Target: molybdopterin converting factor subunit 1 from Ferroplasma.

Target sequence: MRITVLYFARVKDITGTAQETFDISWGSMDELTEKIFSKYPELRNISNLLISVNNEYYSGIPLRENDRVAFFPPVSGG

Starting minibinder: GKKKKFKKFMKEAKKALKEFAKNGSSPKAKRIAKQAIDLLNYFDYDDPGDVLDIFQYYLKGRFPEGSKEAKMAEKFLKKLEKIVKQ

All structures and binding effects below were computed, not measured.

## Mutant 1: P48S

The binder was changed by P48S, at a helix 3 proline with no steady target contact. Predicted binding was impaired, and the starting design remained the incumbent. No reliable complex emerged; the rigid proline may have helped shape the binder itself.

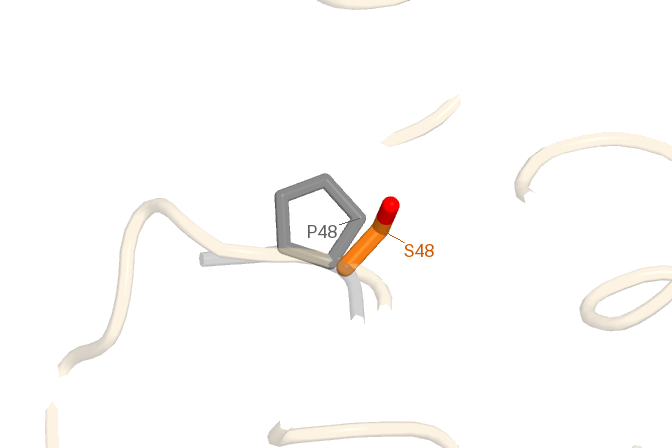
P48S, with no target residue near enough to draw; close-ups show old side chains in gray, new ones in orange and target residues in blue. These views use one predicted model apiece and draw its polar contacts as dashes; the text follows the consensus of the predictions, so the two can differ.

## Mutant 2: Y58M

Y58M replaced a helix 3 tyrosine that lay against target N55 and F72. The predicted outcome was essentially no change, so the incumbent stayed. Methionine only grazed target N55, and binder Q35 lost its backbone hydrogen bond to target Y57. The ring's packing thus appeared dispensable.

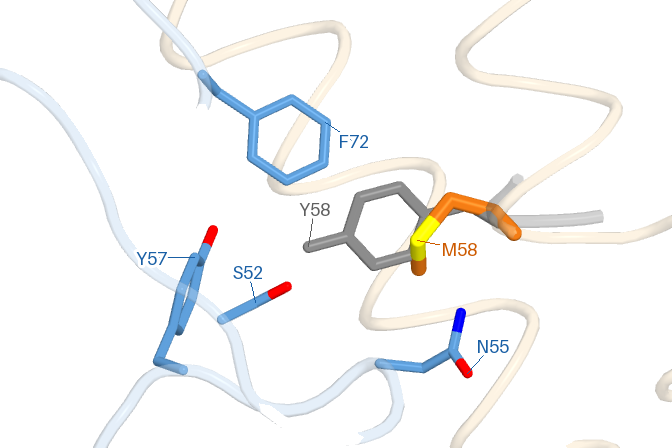
Y58M beside target S52, N55, Y57 and F72.

## Mutant 3: Y45I, Y57Q, Y58M

Binder Y45 touched target V75 and hydrogen-bonded to the P73 backbone. Binder Y57 nestled against target L6, F8, A70 and F72 and hydrogen-bonded to S52 and N55, while binder Y58 met target N55 and F72. When Y45I, Y57Q and Y58M were introduced, the modelled complex was weaker, and the mutant was dropped. Its placement was uncertain. Since Y58M alone was tolerated, suspicion fell on the other replacements, especially the loss of the well-connected ring at 57.

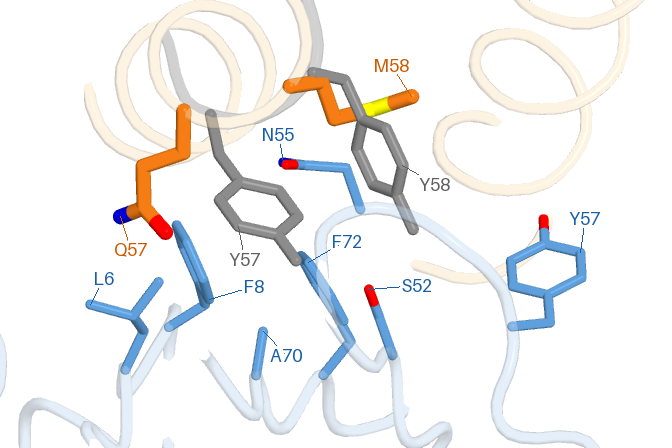
Y57Q and Y58M laid onto the incumbent's pose, near target L6, F8, S52, N55 and F72.

## Mutant 4: L39G

L39G removed the helix 2 side chain that rested on target F72. Its computed effect on binding was detrimental, and leucine was kept. The mutant had no dependable pose. Glycine probably both removed hydrophobic contact and loosened the helix.

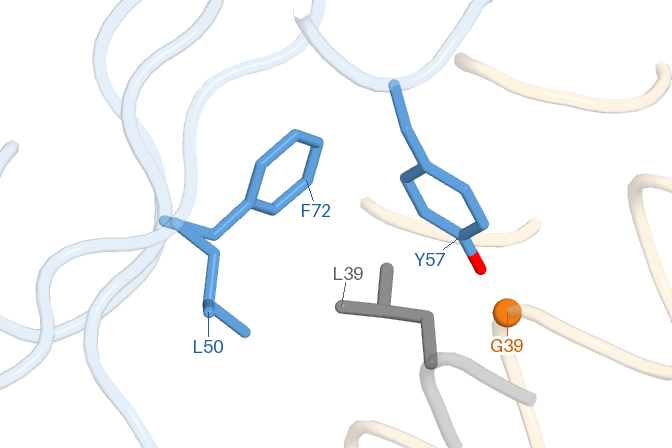
L39G near target L50, Y57 and F72.

## Mutant 5: I54W, Y58L

I54W and Y58L altered helix 3 residues that both touched target F72, the latter also reaching N55. For predicted binding the pair was harmful, and it was discarded. No clear binding mode was found. Tryptophan may have been too bulky here, although it was not tried alone.

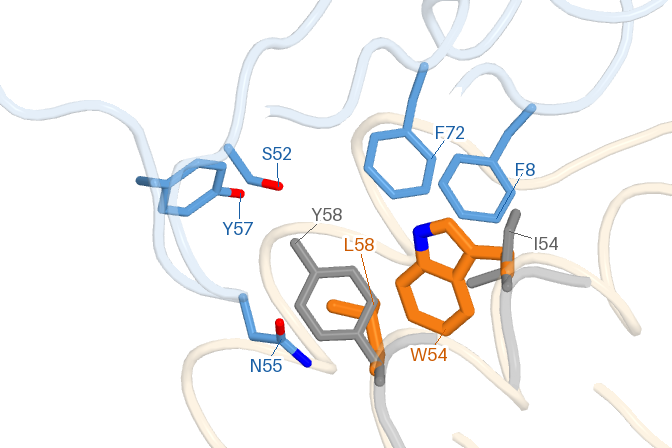
I54W and Y58L near target F8, N55 and F72.

## Mutant 6: L39V, D44E

The binder received L39V, against target F72, and D44E, at a loop residue that brushed target V75. No net effect was predicted, and neither was retained. Valine met target L50 and F72, while glutamate stayed peripheral. Binder D38 gained a hydrogen bond to target Y57 as binder Q35 lost its own. A smaller hydrophobic residue apparently sufficed at 39.

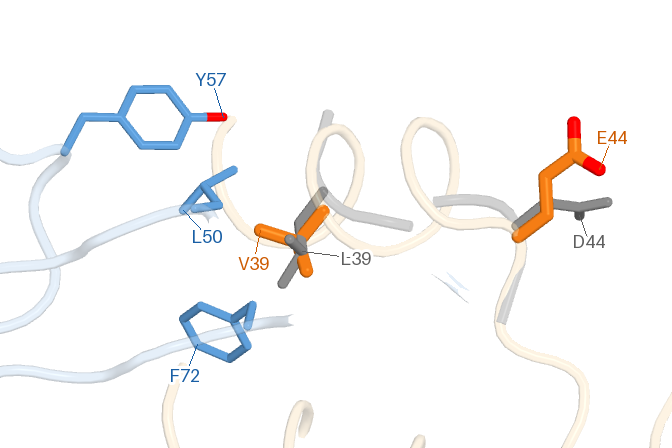
L39V and D44E with target L50, Y57 and F72.

## Mutant 7: D50N, D53S

D50N and D53S removed negative charges from helix 3, where D50 touched target A9, and D53 lay against target F8 and formed a salt bridge with K12. The computed outcome was a decline, so both aspartates stayed. The new contacts were unresolved, but losing the charge partner of target K12 was a plausible cause.

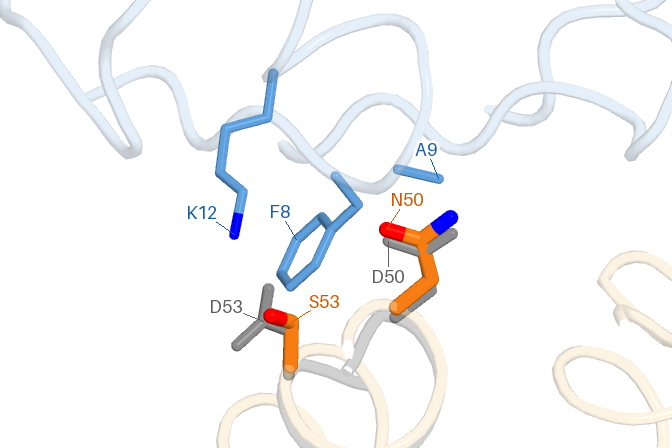
D50N and D53S laid onto the incumbent's pose, beside target F8, A9 and K12.

## Mutant 8: Q35Y, L39W, Y57V

Binder Q35, in helix 2, hydrogen-bonded to target E56 and Y57. Binder L39 touched target F72, and binder Y57 spanned the target's strands. With Q35Y, L39W and Y57V introduced, the predicted complex was weaker, and the incumbent stood. The mutant could not be placed reliably. Valine lacked tyrosine's reach and hydroxyl, and the new aromatics may have crowded the interface.

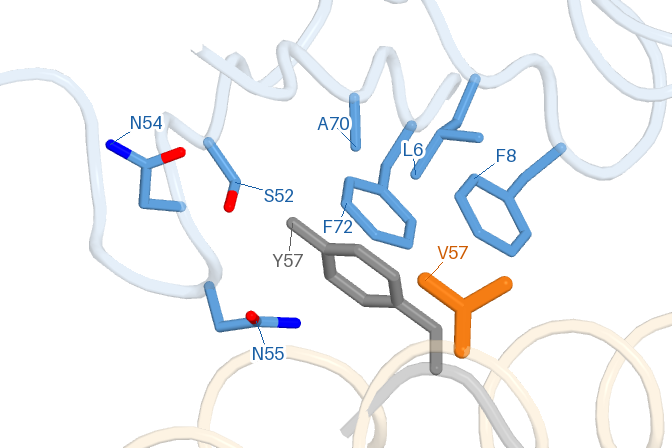
Y57V laid onto the incumbent's pose, among target L6, F8, S52, N55 and F72.

## Mutant 9: Q35R, L39E

Q35R and L39E put charges where glutamine had bonded to target E56 and Y57 and leucine had covered target F72. Their modelled effect was detrimental, and both were rejected. No trustworthy pose resulted. Burying glutamate against phenylalanine may have cost more than arginine could gain near target E56.

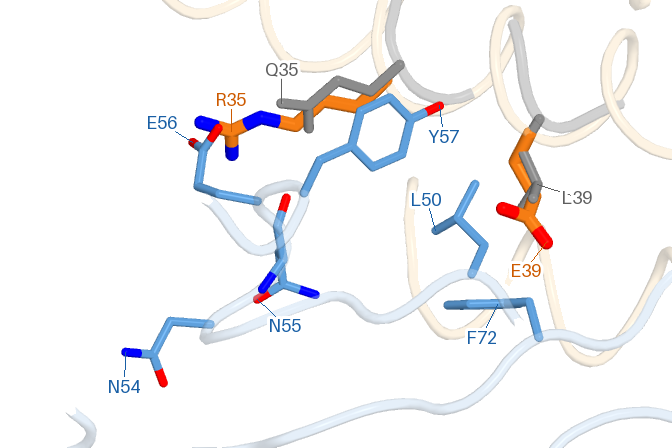
Q35R and L39E laid onto the incumbent's pose, near target L50, E56, Y57 and F72.

## Mutant 10: F43V, D44G, K85E

F43V shortened a helix 2 residue that contacted target L50, F72, P73 and P74. It came with D44G, at the edge of target V75, and K85E, away from the interface in helix 4. For predicted binding the set was beneficial, and this mutant became the incumbent.

Binder V43 formed a backbone-to-backbone hydrogen bond with target V75. Binder Y42 now lay against target L50 and P74 and hydrogen-bonded to the N48 backbone. A smaller side chain beside a flexible glycine may have let this segment settle onto the target's loops, but no replacement was tested separately.

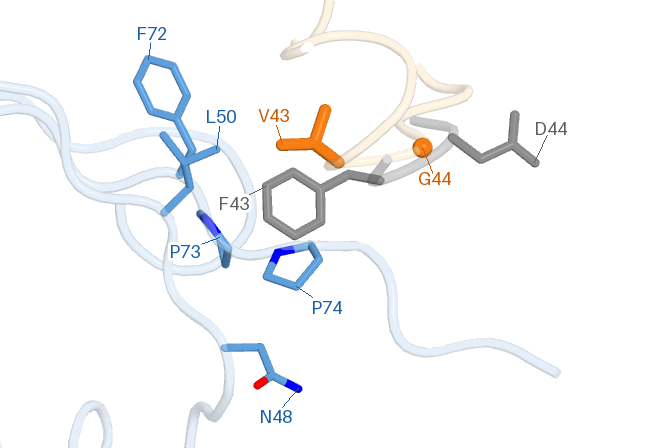
F43V and D44G near target N48, L50, F72, P73 and P74.

## Mutant 11: G44I, Y57H, R62N

The binder was changed by G44I, Y57H and R62N. Glycine had skimmed target V75, tyrosine had covered the strands and bonded to target S52 and N55, and the loop arginine had leaned on target N55. A large predicted impairment followed, leaving the incumbent in place. The complex was poorly defined. Histidine probably could not match tyrosine's contacts, and isoleucine may have strained the loop.

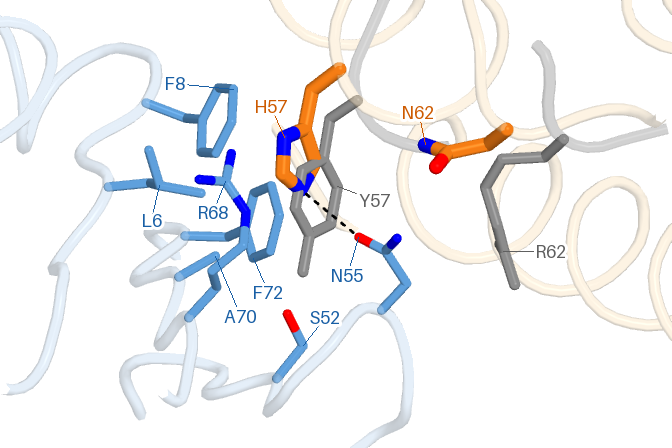
Y57H and R62N near target L6, F8, S52, N55 and F72.

## Mutant 12: Y42R, V43K

Y42R and V43K replaced the tyrosine engaging target N48, L50 and P74 and the valine bonded to target V75. The outcome was a steep decline in computed binding, and neither was kept. No convincing pose remained. Long, positively charged side chains likely suited this mostly nonpolar patch poorly.

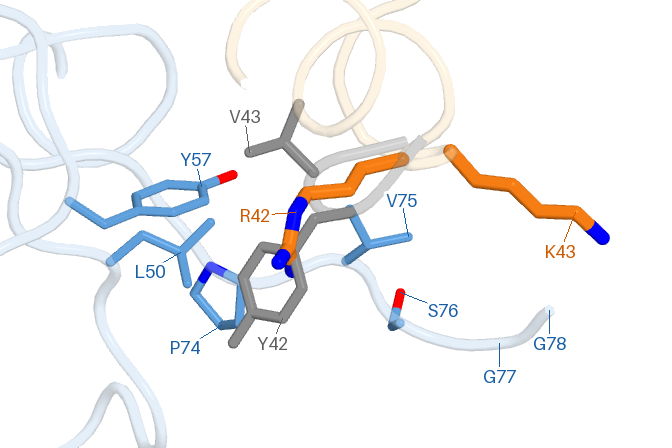
Y42R and V43K near target L50, Y57, P74 and V75.

## Mutant 13: K5E, V43F, M72K

Binder V43 bonded through its backbone to target V75, whereas binder K5 (helix 1) and M72 (helix 4) had no persistent target contacts. When K5E, V43F and M72K were introduced, the modelled complex was much weaker, and the mutant was set aside. Its contacts were indeterminate. Restoring phenylalanine may have displaced binder Y42, though the charge changes could also have disturbed the fold.

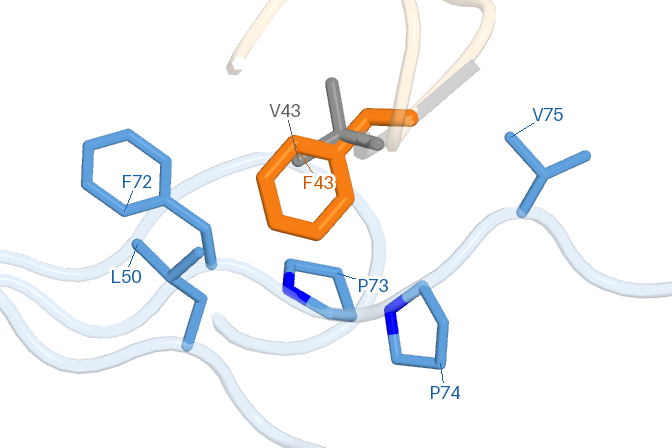
V43F beside target L50, F72, P73, P74 and V75.

## Mutant 14: Y58Q

Y58Q put glutamine in place of the ring resting on target N55 and F72. Its predicted effect was strongly favorable, making this the incumbent.

Glutamine itself scarcely reached target N55. Elsewhere, binder Y42 gained contact with target P73 and a backbone-to-backbone hydrogen bond with V75, and binder V43 met target F72. Binder Q35 and L39 lost backbone hydrogen bonds to target Y57, and the leucine left target L50. Removing the ring may have let the binder shift toward the target's P73–V75 loop. Methionine had brought no gain, however, so glutamine's polarity or the replacements adopted since probably mattered too.

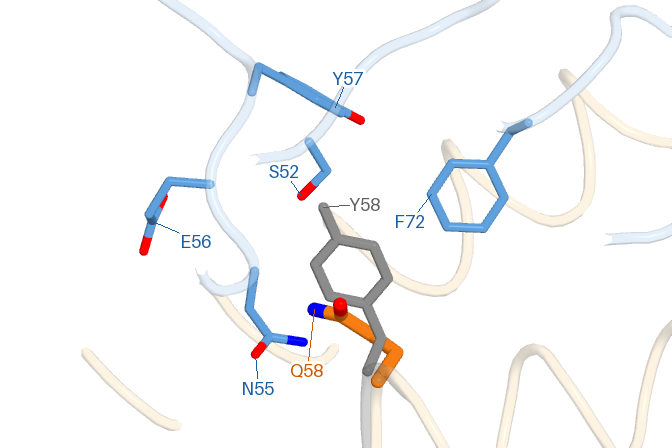
Y58Q near target S52, N55, E56, Y57 and F72.

## Mutant 15: L40I

L40I altered a helix 2 leucine with no lasting target contact. For computed binding it was inconsequential, and the incumbent stayed. Isoleucine also remained off the interface, presumably serving equally well within the binder.

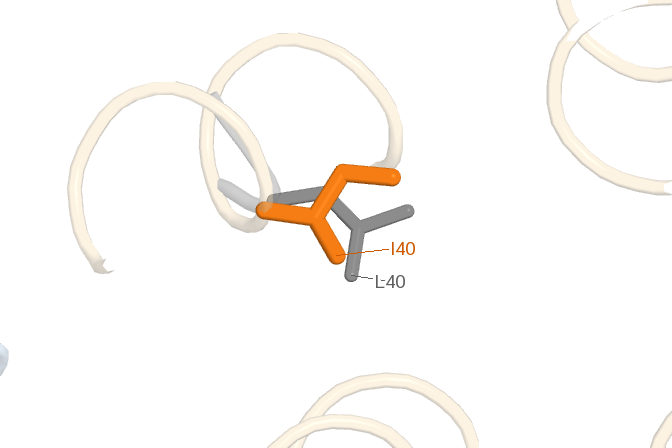
L40I, with no target residue close enough to show.

## Mutant 16: R31L, L39G, Y42F

Helix 2 was changed by R31L, L39G and Y42F. Arginine had formed a salt bridge with target E56, leucine had touched target F72, and tyrosine had engaged target N48, L50 and P73–V75. Severe impairment was predicted, and the mutant was dropped.

The salt bridge vanished, as did binder Q35's hydrogen bond to target E56. Glycine offered only a backbone hydrogen bond to target Y57. Phenylalanine touched target N48 and L50 but lost tyrosine's hydrogen bonds and proline contacts. Together these losses seemed to outweigh new contacts from binder Y45 to target P73 and binder I54 to target F72.

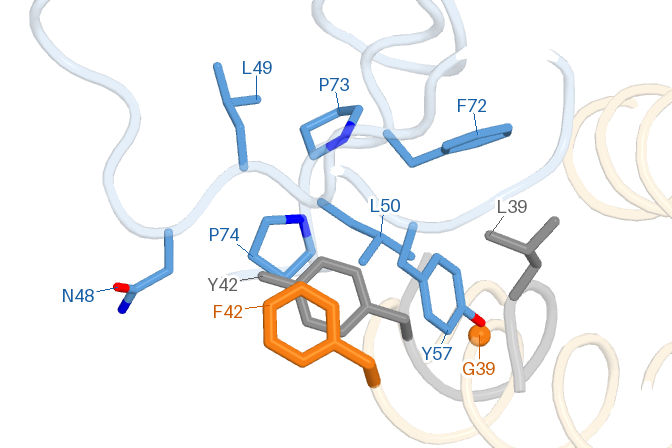
Y42F and L39G near target N48, L50, Y57, F72 and P74.

## Mutant 17: A73S

A73S was made at a helix 4 alanine that did not engage the target. The modelled outcome was no appreciable change, and alanine was retained. Serine made no steady contact either, which likely explained the tolerance.

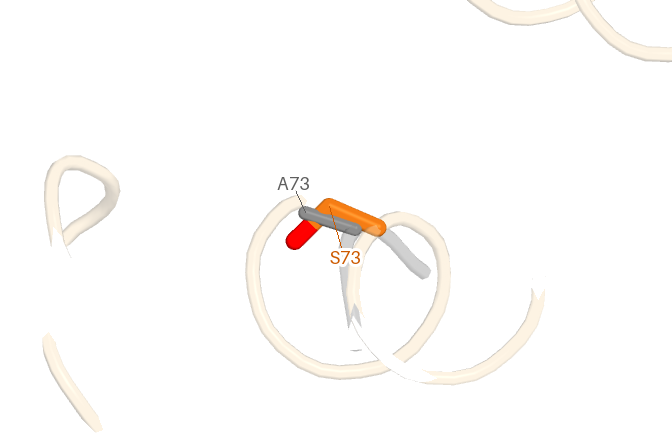
A73S, with no target residue within drawing range.

## Mutant 18: L40I, F76L

Neither binder L40 nor F76, in helix 4, touched the target consistently. When L40I and F76L were introduced, the predicted complex was tighter, and both were adopted. They stayed off the interface, but binder Q35 now lay against target Y57, and binder I54 against target F72. Because L40I alone was neutral, F76L probably contributed, by itself or in combination, perhaps by repacking the binder's interior.

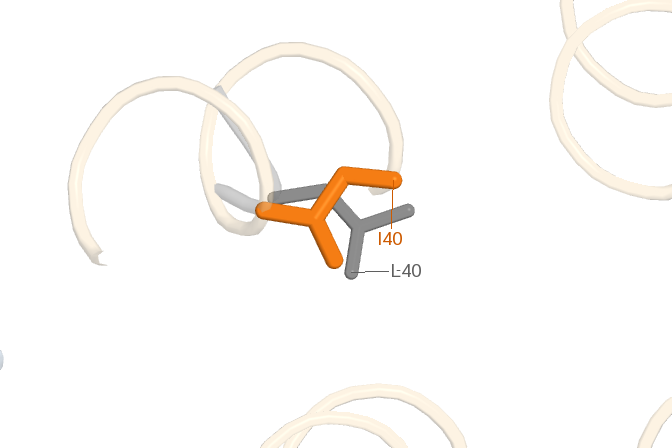
L40I in the double mutant, with no target residue near enough to appear.

## The final design and what the target wanted

The best design was mutant 18, carrying L40I, F43V, D44G, Y58Q, F76L and K85E. It was predicted to bind far better than the start, with a confidently modelled interface.

Final sequence: GKKKKFKKFMKEAKKALKEFAKNGSSPKAKRIAKQAIDLINYVGYDDPGDVLDIFQYQLKGRFPEGSKEAKMAEKLLKKLEKIVEQ

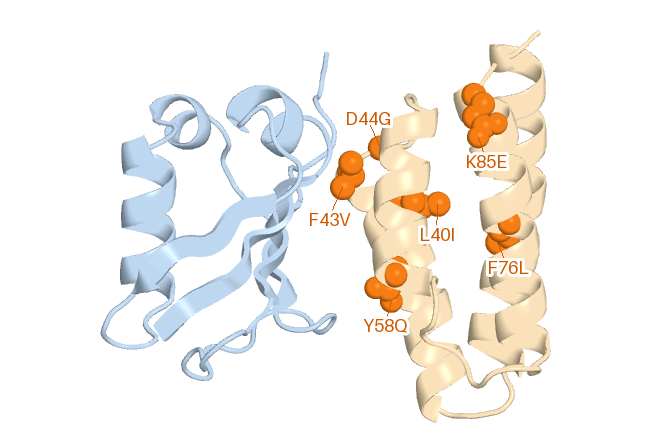
The final complex, with the target pale blue, the binder pale orange and side chains differing from the start as orange spheres.

The predictions favored modest hydrophobic side chains at binder positions 39, 43 and 54 around target F72, flanked by tyrosines that combined packing with hydrogen bonds. Binder Y57 covered target L6, F8, A70 and F72 and bonded to S52 and N55, while binder Y42 engaged target N48, L50 and P73–V75. The favored design also kept salt bridges from binder R31 to target E56 and binder D53 to target K12. Most of these positions were changed only in combination, so their individual weights remained uncertain.

The clearest single predicted gain came from glutamine at binder position 58, and changes off the interface could also help. The predictions disfavored glycine at 39 and serine at 48, along with combinations that replaced binder Y42 or Y57, removed either salt bridge, or added charge or bulky rings around target L50 and F72.